# Editing a minibinder against an AraC effector-binding domain

The target was an AraC effector-binding domain-containing protein from Actinomycetota, and the sequence used may represent a single domain of it.

Target sequence: MSTKIISGRLICGVPVEIYSIMFVDQYDPKAIPTAWQKFWSEFPKSDFPKNSEAFGVSTPIAGSNGKLQYIAGVEVNQGYVAPAGFELVTIPAGNYLEVTHSGNISGLAQSYGQAYGVVFPQSGLEMREGPHLELYNLTLDPNSDDFTMGILIPVK

Its site combined a helical face bearing A109, Y112, Y116, F120 and P121, a loop running from Y19 to F23, and strands contributing P60, L68, H132 and E134. The binder was a 94-residue, three-helix protein.

Starting binder: NIFDKAGDLTAEQVYEIMKEAADNIEEYADKKGLNSPEAKEIIKQAKKNLKKLYEKYKDKDDDDDDDADEKLKDQGFRVATRIFLRDIMILILQ

Modelled complex:
């Protein structure tokens, strides 16, 4: 387990509303994959980041009693003008507990369980308000055993 | 610990991992004073809904392979784990 300081950055991505655990009967497993498909098909290729990093950004939707917004996107420069259907969000500067998932995407449940149920509770760190992040490398195939991604929990 | 069960986990094994993680989150919340009536209700409902979701998917554990979308349907419970534990922590913080 390691902590990571992330500078403030602007993300341009495809937003989707996610029904949380509080709305389990309405959960749609295709919501996040669909957001990424729209990102790949519609985000200008010339604006793709050179470092191949992408972010899944999760925040609560105020007043919704358990819905989240998920944004599938990449860092852009300040002043970037989002294409139609895209939104801009800021990842505030701050500290994160990073837990790395290694292996194909089918093992992700175990990595999330470790991150939120073992590593974070045992870390001595305190969670802060802020977006919860997934950090992807766009060059990696999620179905490959070589896949990795970061699970980033906002901490003080 | 959780990694000791990585690989070919059944839906039941995934549920057990998620249930243990939810129990650990509850213990963390109590220790950190995140124990308002609202936070306790969120954790209680989340545990019930995790079990409800597991029950929905346990009868579909890799047995039905005639559908072109079978891997996506089978992944529904596994993908939902992004939501469950993260949701508990987000919602109890306010």

All structures and changes in binding described here were predicted computationally, and none was measured. Each step edited the best design so far and was ranked against it. Edited residues belong to the binder, and their contact partners to the target.

## M18L/A21V/D87N

In helix 1, M18 rested on the target's A109 and A21 on G113. In helix 3, D87 touched S20 and L68 and hydrogen-bonded to the I21 backbone. The triple variant ranked far lower and was discarded. It could not be placed reliably on the target, so no single edit could be blamed, although valine may have crowded G113.

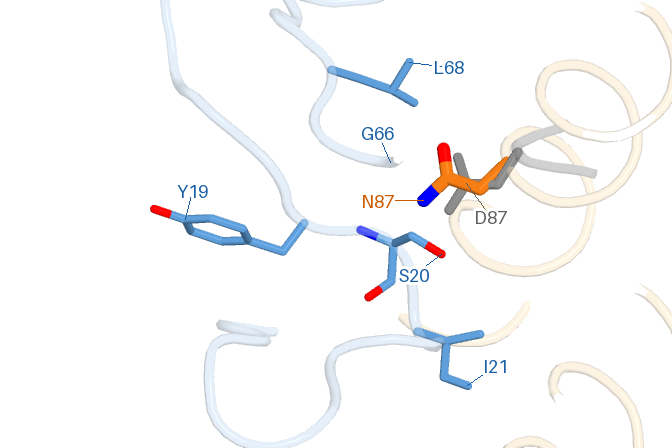
Binder edit D87N beside target Y19, S20, I21, G66 and L68, with the old side chain gray, the new one orange and target residues blue. Dashes in these pictures mark polar contacts in a single prediction; the text goes by what most predictions agree on, which may be fewer bonds.

## G76L

G76, in helix 3, only grazed the target's Y27 and P29. Leucine left the rank about the same and was not kept. It reached P29, and binder Y28 and I92 picked up M127, but the added packing brought no predicted benefit.

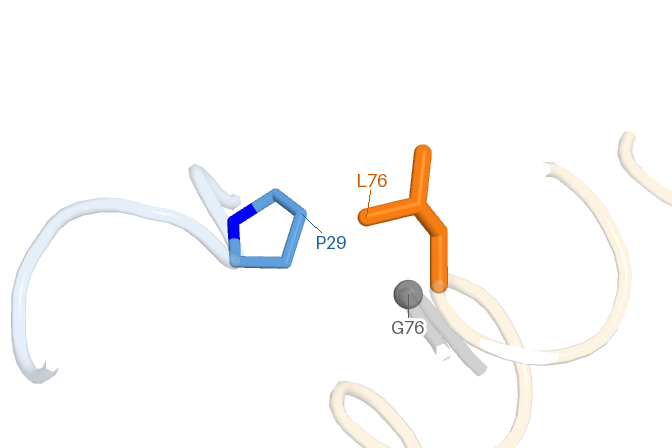
Binder edit G76L near target P29.

## I2V/M18N/M89R

The loop residue I2 had no stable partner, M18 lay on A109, and M89 in helix 3 nestled against Y116, F120 and M127. This combination ranked far lower, with no dependable binding geometry. Putting polar or charged groups against nonpolar surfaces was a plausible cause, though the edits were not separated.

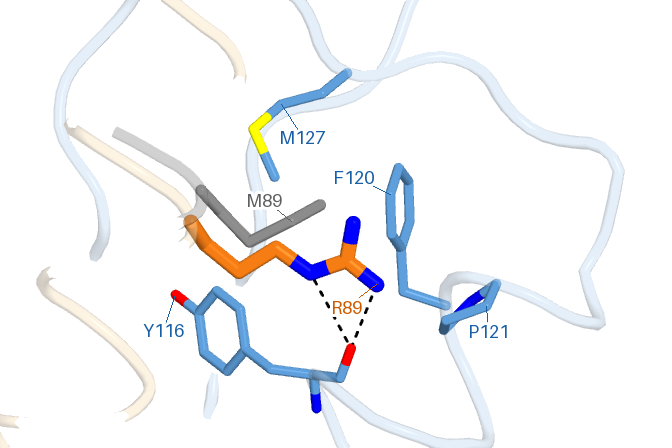
Binder edit M89R with target Y116, F120, P121 and M127.

## A6L/V14L/L85F

A6, in the opening loop, made no lasting contact. V14 in helix 1 met A109, and L85 in helix 3 met Y116. Enlarging all three lowered the rank. The extra bulk may have disturbed the fit, but the modelled arrangement was too uncertain to show where.

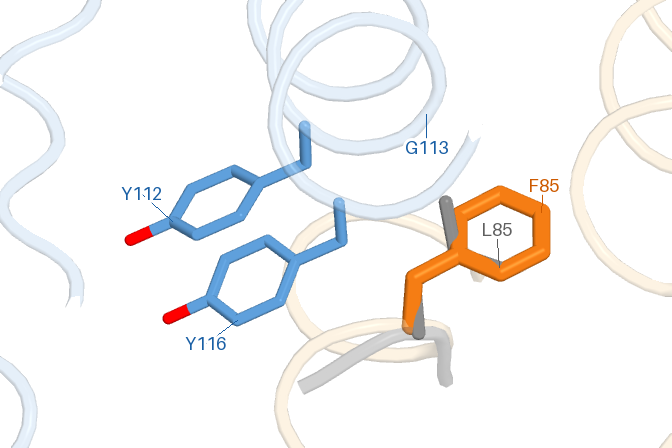
Binder edit L85F with target Y112, G113 and Y116.

## D87Q

D87 sat against S20 and L68, hydrogen-bonded to the backbone of I21. With glutamine the design ranked higher and became the best design so far. Q87 bonded to the backbones of both Y19 and I21, and binder I88 replaced N49 in packing against I21. A longer, neutral amide, able to donate and accept hydrogen bonds, probably suited this loop better than a short acid. The shorter asparagine had been tried only alongside other edits and could not be judged.

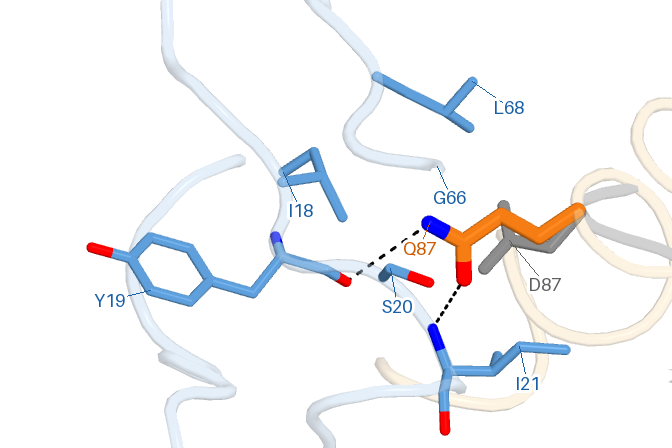
Binder edit D87Q with target I18, Y19, S20, I21, G66 and L68.

## G7T/Y28F/G76L

G7 in the opening loop brushed S106 and G107, Y28 in helix 1 lay across F120 and P121, and G76 skimmed Y27 and P29. The result ranked lower. T7 gained a hydrogen bond to the S106 backbone, F28 kept tyrosine's partners, and L76 had no consistent contact. Binder I2 and F3 also reached the target, so the contacts offered no clear explanation for the decline.

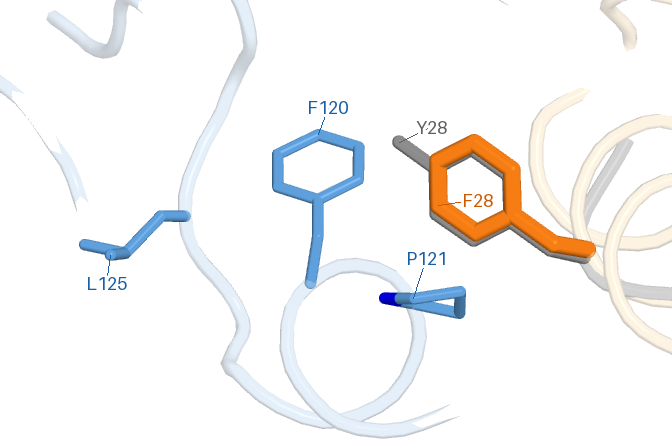
Binder edit Y28F with target F120, P121 and L125.

## A46S/V79K/L85V

A46 in helix 2 touched I21, V79 in helix 3 was at the fringe of Y27 and P29, and L85 leaned on Y116. The ranking hardly moved, and the edits were set aside. K79 reached P33 and V85 contacted Y112 as well as Y116, while S46 and binder Q87 and I88 lost packing on I21. Gains and losses may have cancelled.

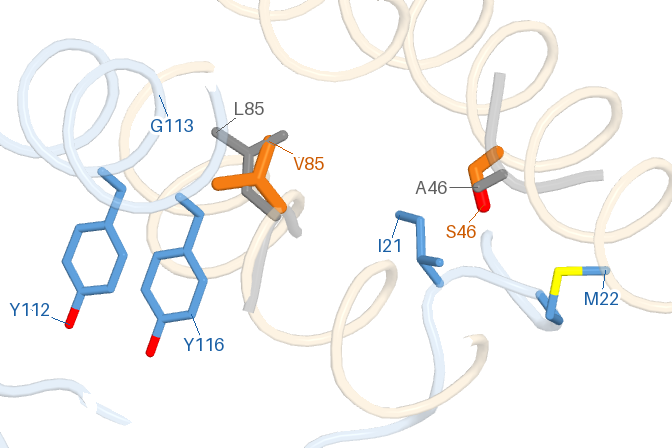
Binder edits L85V and A46S with target I21, M22, Y112, G113 and Y116.

## Y28I

The ring of Y28 covered F120 and P121. Isoleucine alone sent the design far lower in rank. It retained P121 but lost F120, suggesting that a short, branched side chain could not replace a broad aromatic face, even though it was hydrophobic.

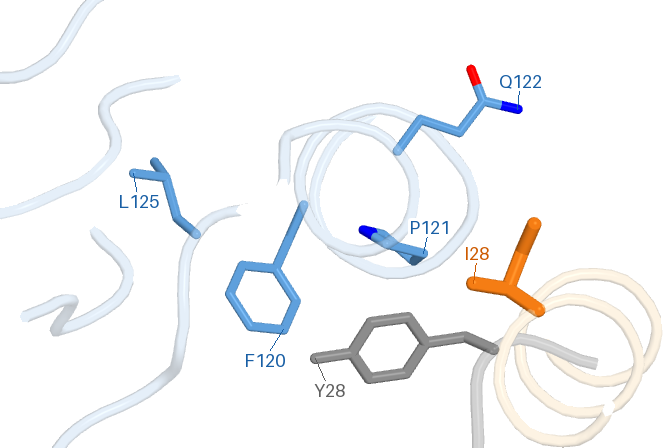
Binder edit Y28I with target F120, P121, Q122 and L125.

## K32R

K32, in helix 1, made only glancing contact with E126. Arginine ranked level with lysine and was not adopted. It remained at the margin of L125 and E126, where exchanging one positive group for another apparently mattered little.

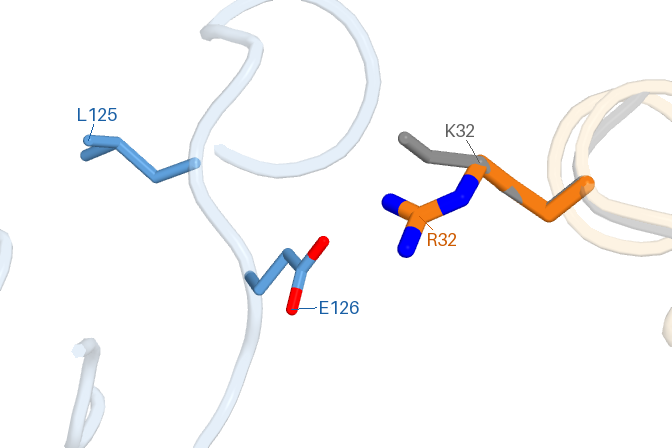
Binder edit K32R near target L125 and E126.

## Q45E

Q45 in helix 2 lay against M22. Glutamate made no appreciable difference to the rank, so glutamine stayed. The M22 contact persisted, probably because it depended on the side chain's shape more than its charge.

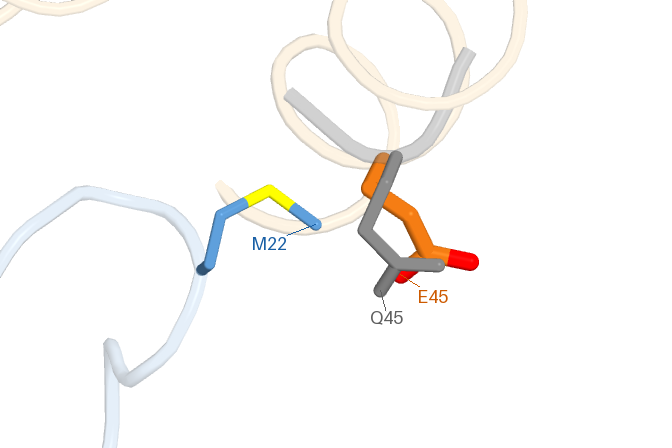
Binder edit Q45E beside target M22.

## Y28K

Lysine replaced the tyrosine resting on F120 and P121, and the design ranked lower. K28 reached both residues and hydrogen-bonded to the L125 backbone, but binder A21 lost G113 and L93 lost M127. A flexible chain probably supported this patch less well than a ring.

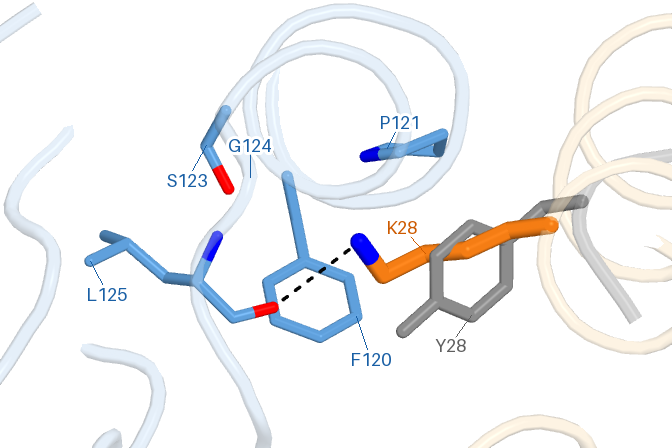
Binder edit Y28K with target F120, P121, S123, G124 and L125.

## L93H

L93, at the end of helix 3, contacted M127. Histidine ranked higher and was carried forward with D87Q. Its partner was still M127, so the contacts did not explain the gain. A flat, more polar ring may have suited methionine and the end of the helix better.

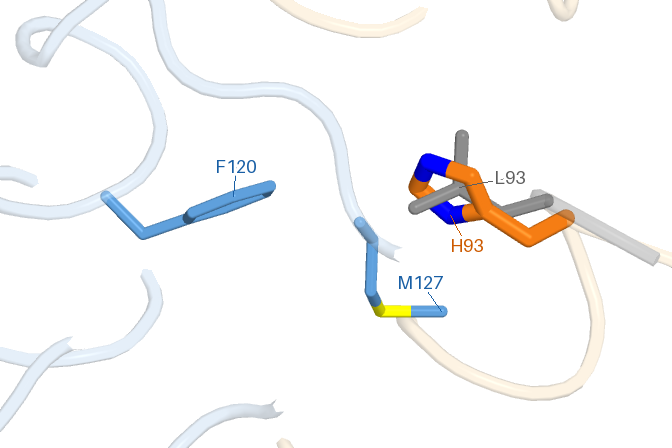
Binder edit L93H with target F120 and M127.

## Q75E

Q75 in helix 3 had no persistent contact with the target. The rank was essentially unchanged with glutamate, which was left behind. E75 found no partner either, consistent with a position outside the interface.

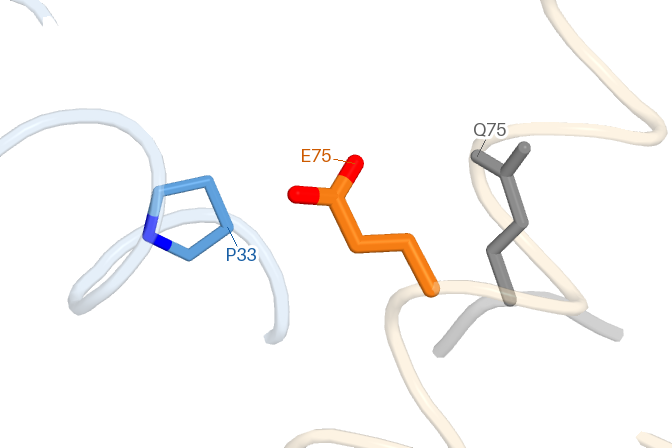
Binder edit Q75E with target P33.

## A21G/V79Q/R86P

A21 rested on G113, and V79 grazed Y27 and P29. R86, in helix 3, hydrogen-bonded to S58 and Y112, packed against these, Y116 and H132, and formed a salt bridge with E134. The variant ranked higher and became the best design so far.

P86 kept only the packing on Y112 and Y116, Q79 reached P33, and G21 barely met G117. Elsewhere, binder R82 gained a hydrogen bond to Y70, while I25 lost Y116. Proline and glycine usually destabilize helices, but here their compactness may have allowed a different seating, with R82 still available to pair with E134. None of the edits could be credited individually.

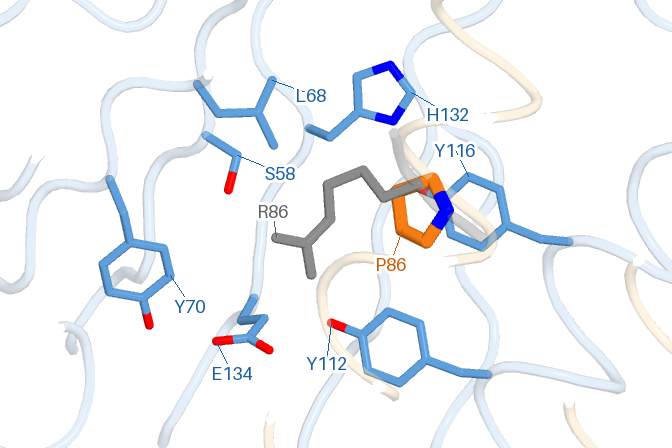
Binder edit R86P with target S58, L68, Y70, Y112, Y116, H132 and E134.

## Y28V

In the updated design, Y28 still spanned F120 and P121. A lower rank followed its replacement by valine. Like isoleucine, V28 held only P121, and the return of binder I25 to Y116 did not compensate. This again pointed to the value of the ring.

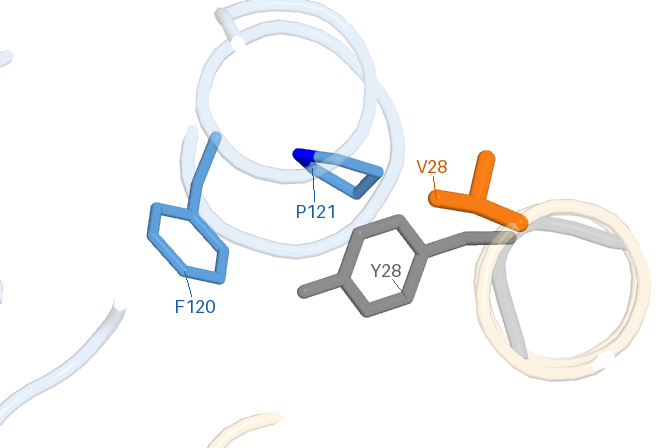
Binder edit Y28V with target F120 and P121.

## Q94E

The terminal residue Q94 lightly touched P60. Glutamate ranked about the same and was not retained. It made no stable contact, and a new hydrogen bond from binder D8 to S106 brought no evident advantage.

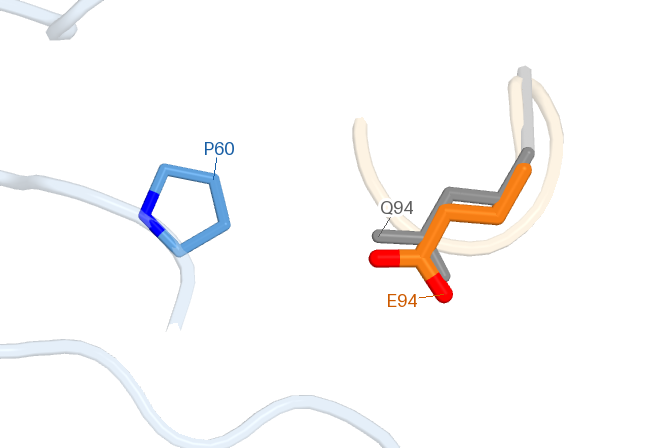
Binder edit Q94E near target P60.

## A6K

A6, in the opening loop, now just brushed S106. Lysine neither raised nor lowered the rank appreciably, and alanine remained. K6 only skimmed N104, suggesting that this position was peripheral.

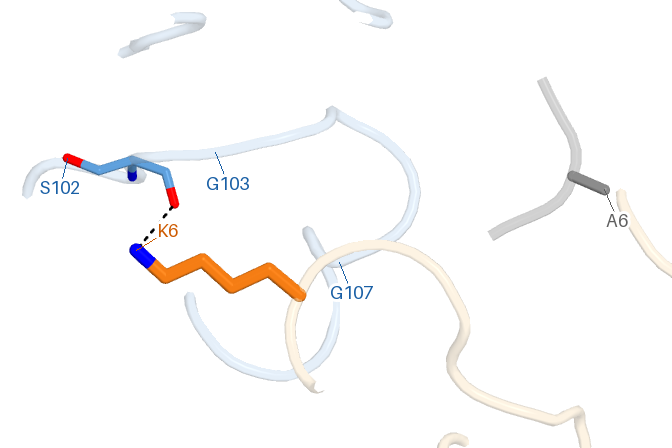
Binder edit A6K with target S102, G103 and G107, the old binder laid onto the new pose.

## The resulting design

The best design overall carried A21G/V79Q/R86P/D87Q/L93H. It ranked far higher than the start, and its interface was predicted with confidence.

Final binder: NIFDKAGDLTAEQVYEIMKEGADNIEEYADKKGLNSPEAKEIIKQAKKNLKKLYEKYKDKDDDDDDDADEKLKDQGFRQATRIFLPQIMILIHQ

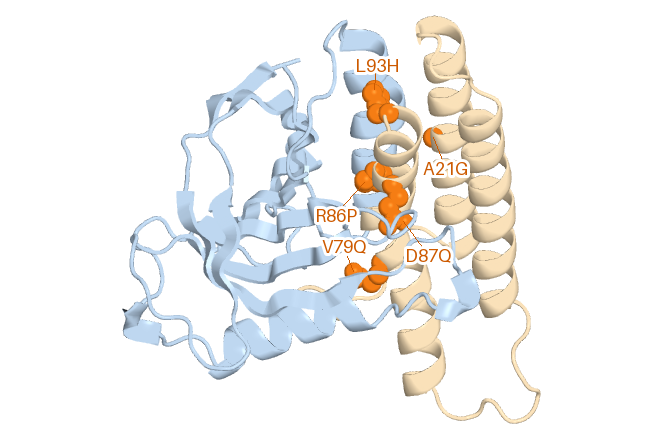
The final complex, with the target pale blue, the binder pale orange and side chains differing from the start as orange spheres.

## What the predictions favored

Helix 3 carried much of the interface. The predictions favored glutamine at binder position 87, bonding to the backbone of the target loop around I21, and histidine at 93 against M127. In helix 1 they favored tyrosine at 28 over F120 and P121. Isoleucine, valine and lysine each ranked lower there, while phenylalanine was never tested alone. G21, Q79 and P86 were favored as a set, showing that the salt bridge from position 86 was dispensable in that context.

The final model also placed nonpolar binder residues on nonpolar target surfaces: V14, I17 and M18 on A109, I83 and F84 on I18 and I21, L85 and M89 on Y116, and I90 on P60. Binder R82 paired with E134, K52 paired with D25, and N49 bonded to the loop backbone. These contacts were not tested individually.

Combinations that put polar groups at 18 and 89, or added bulk at 14, 21 or 85, were disfavored. Edits at 6, 32, 45, 75, 76 and 94 made little difference on their own, and additional contacts did not by themselves imply stronger predicted binding.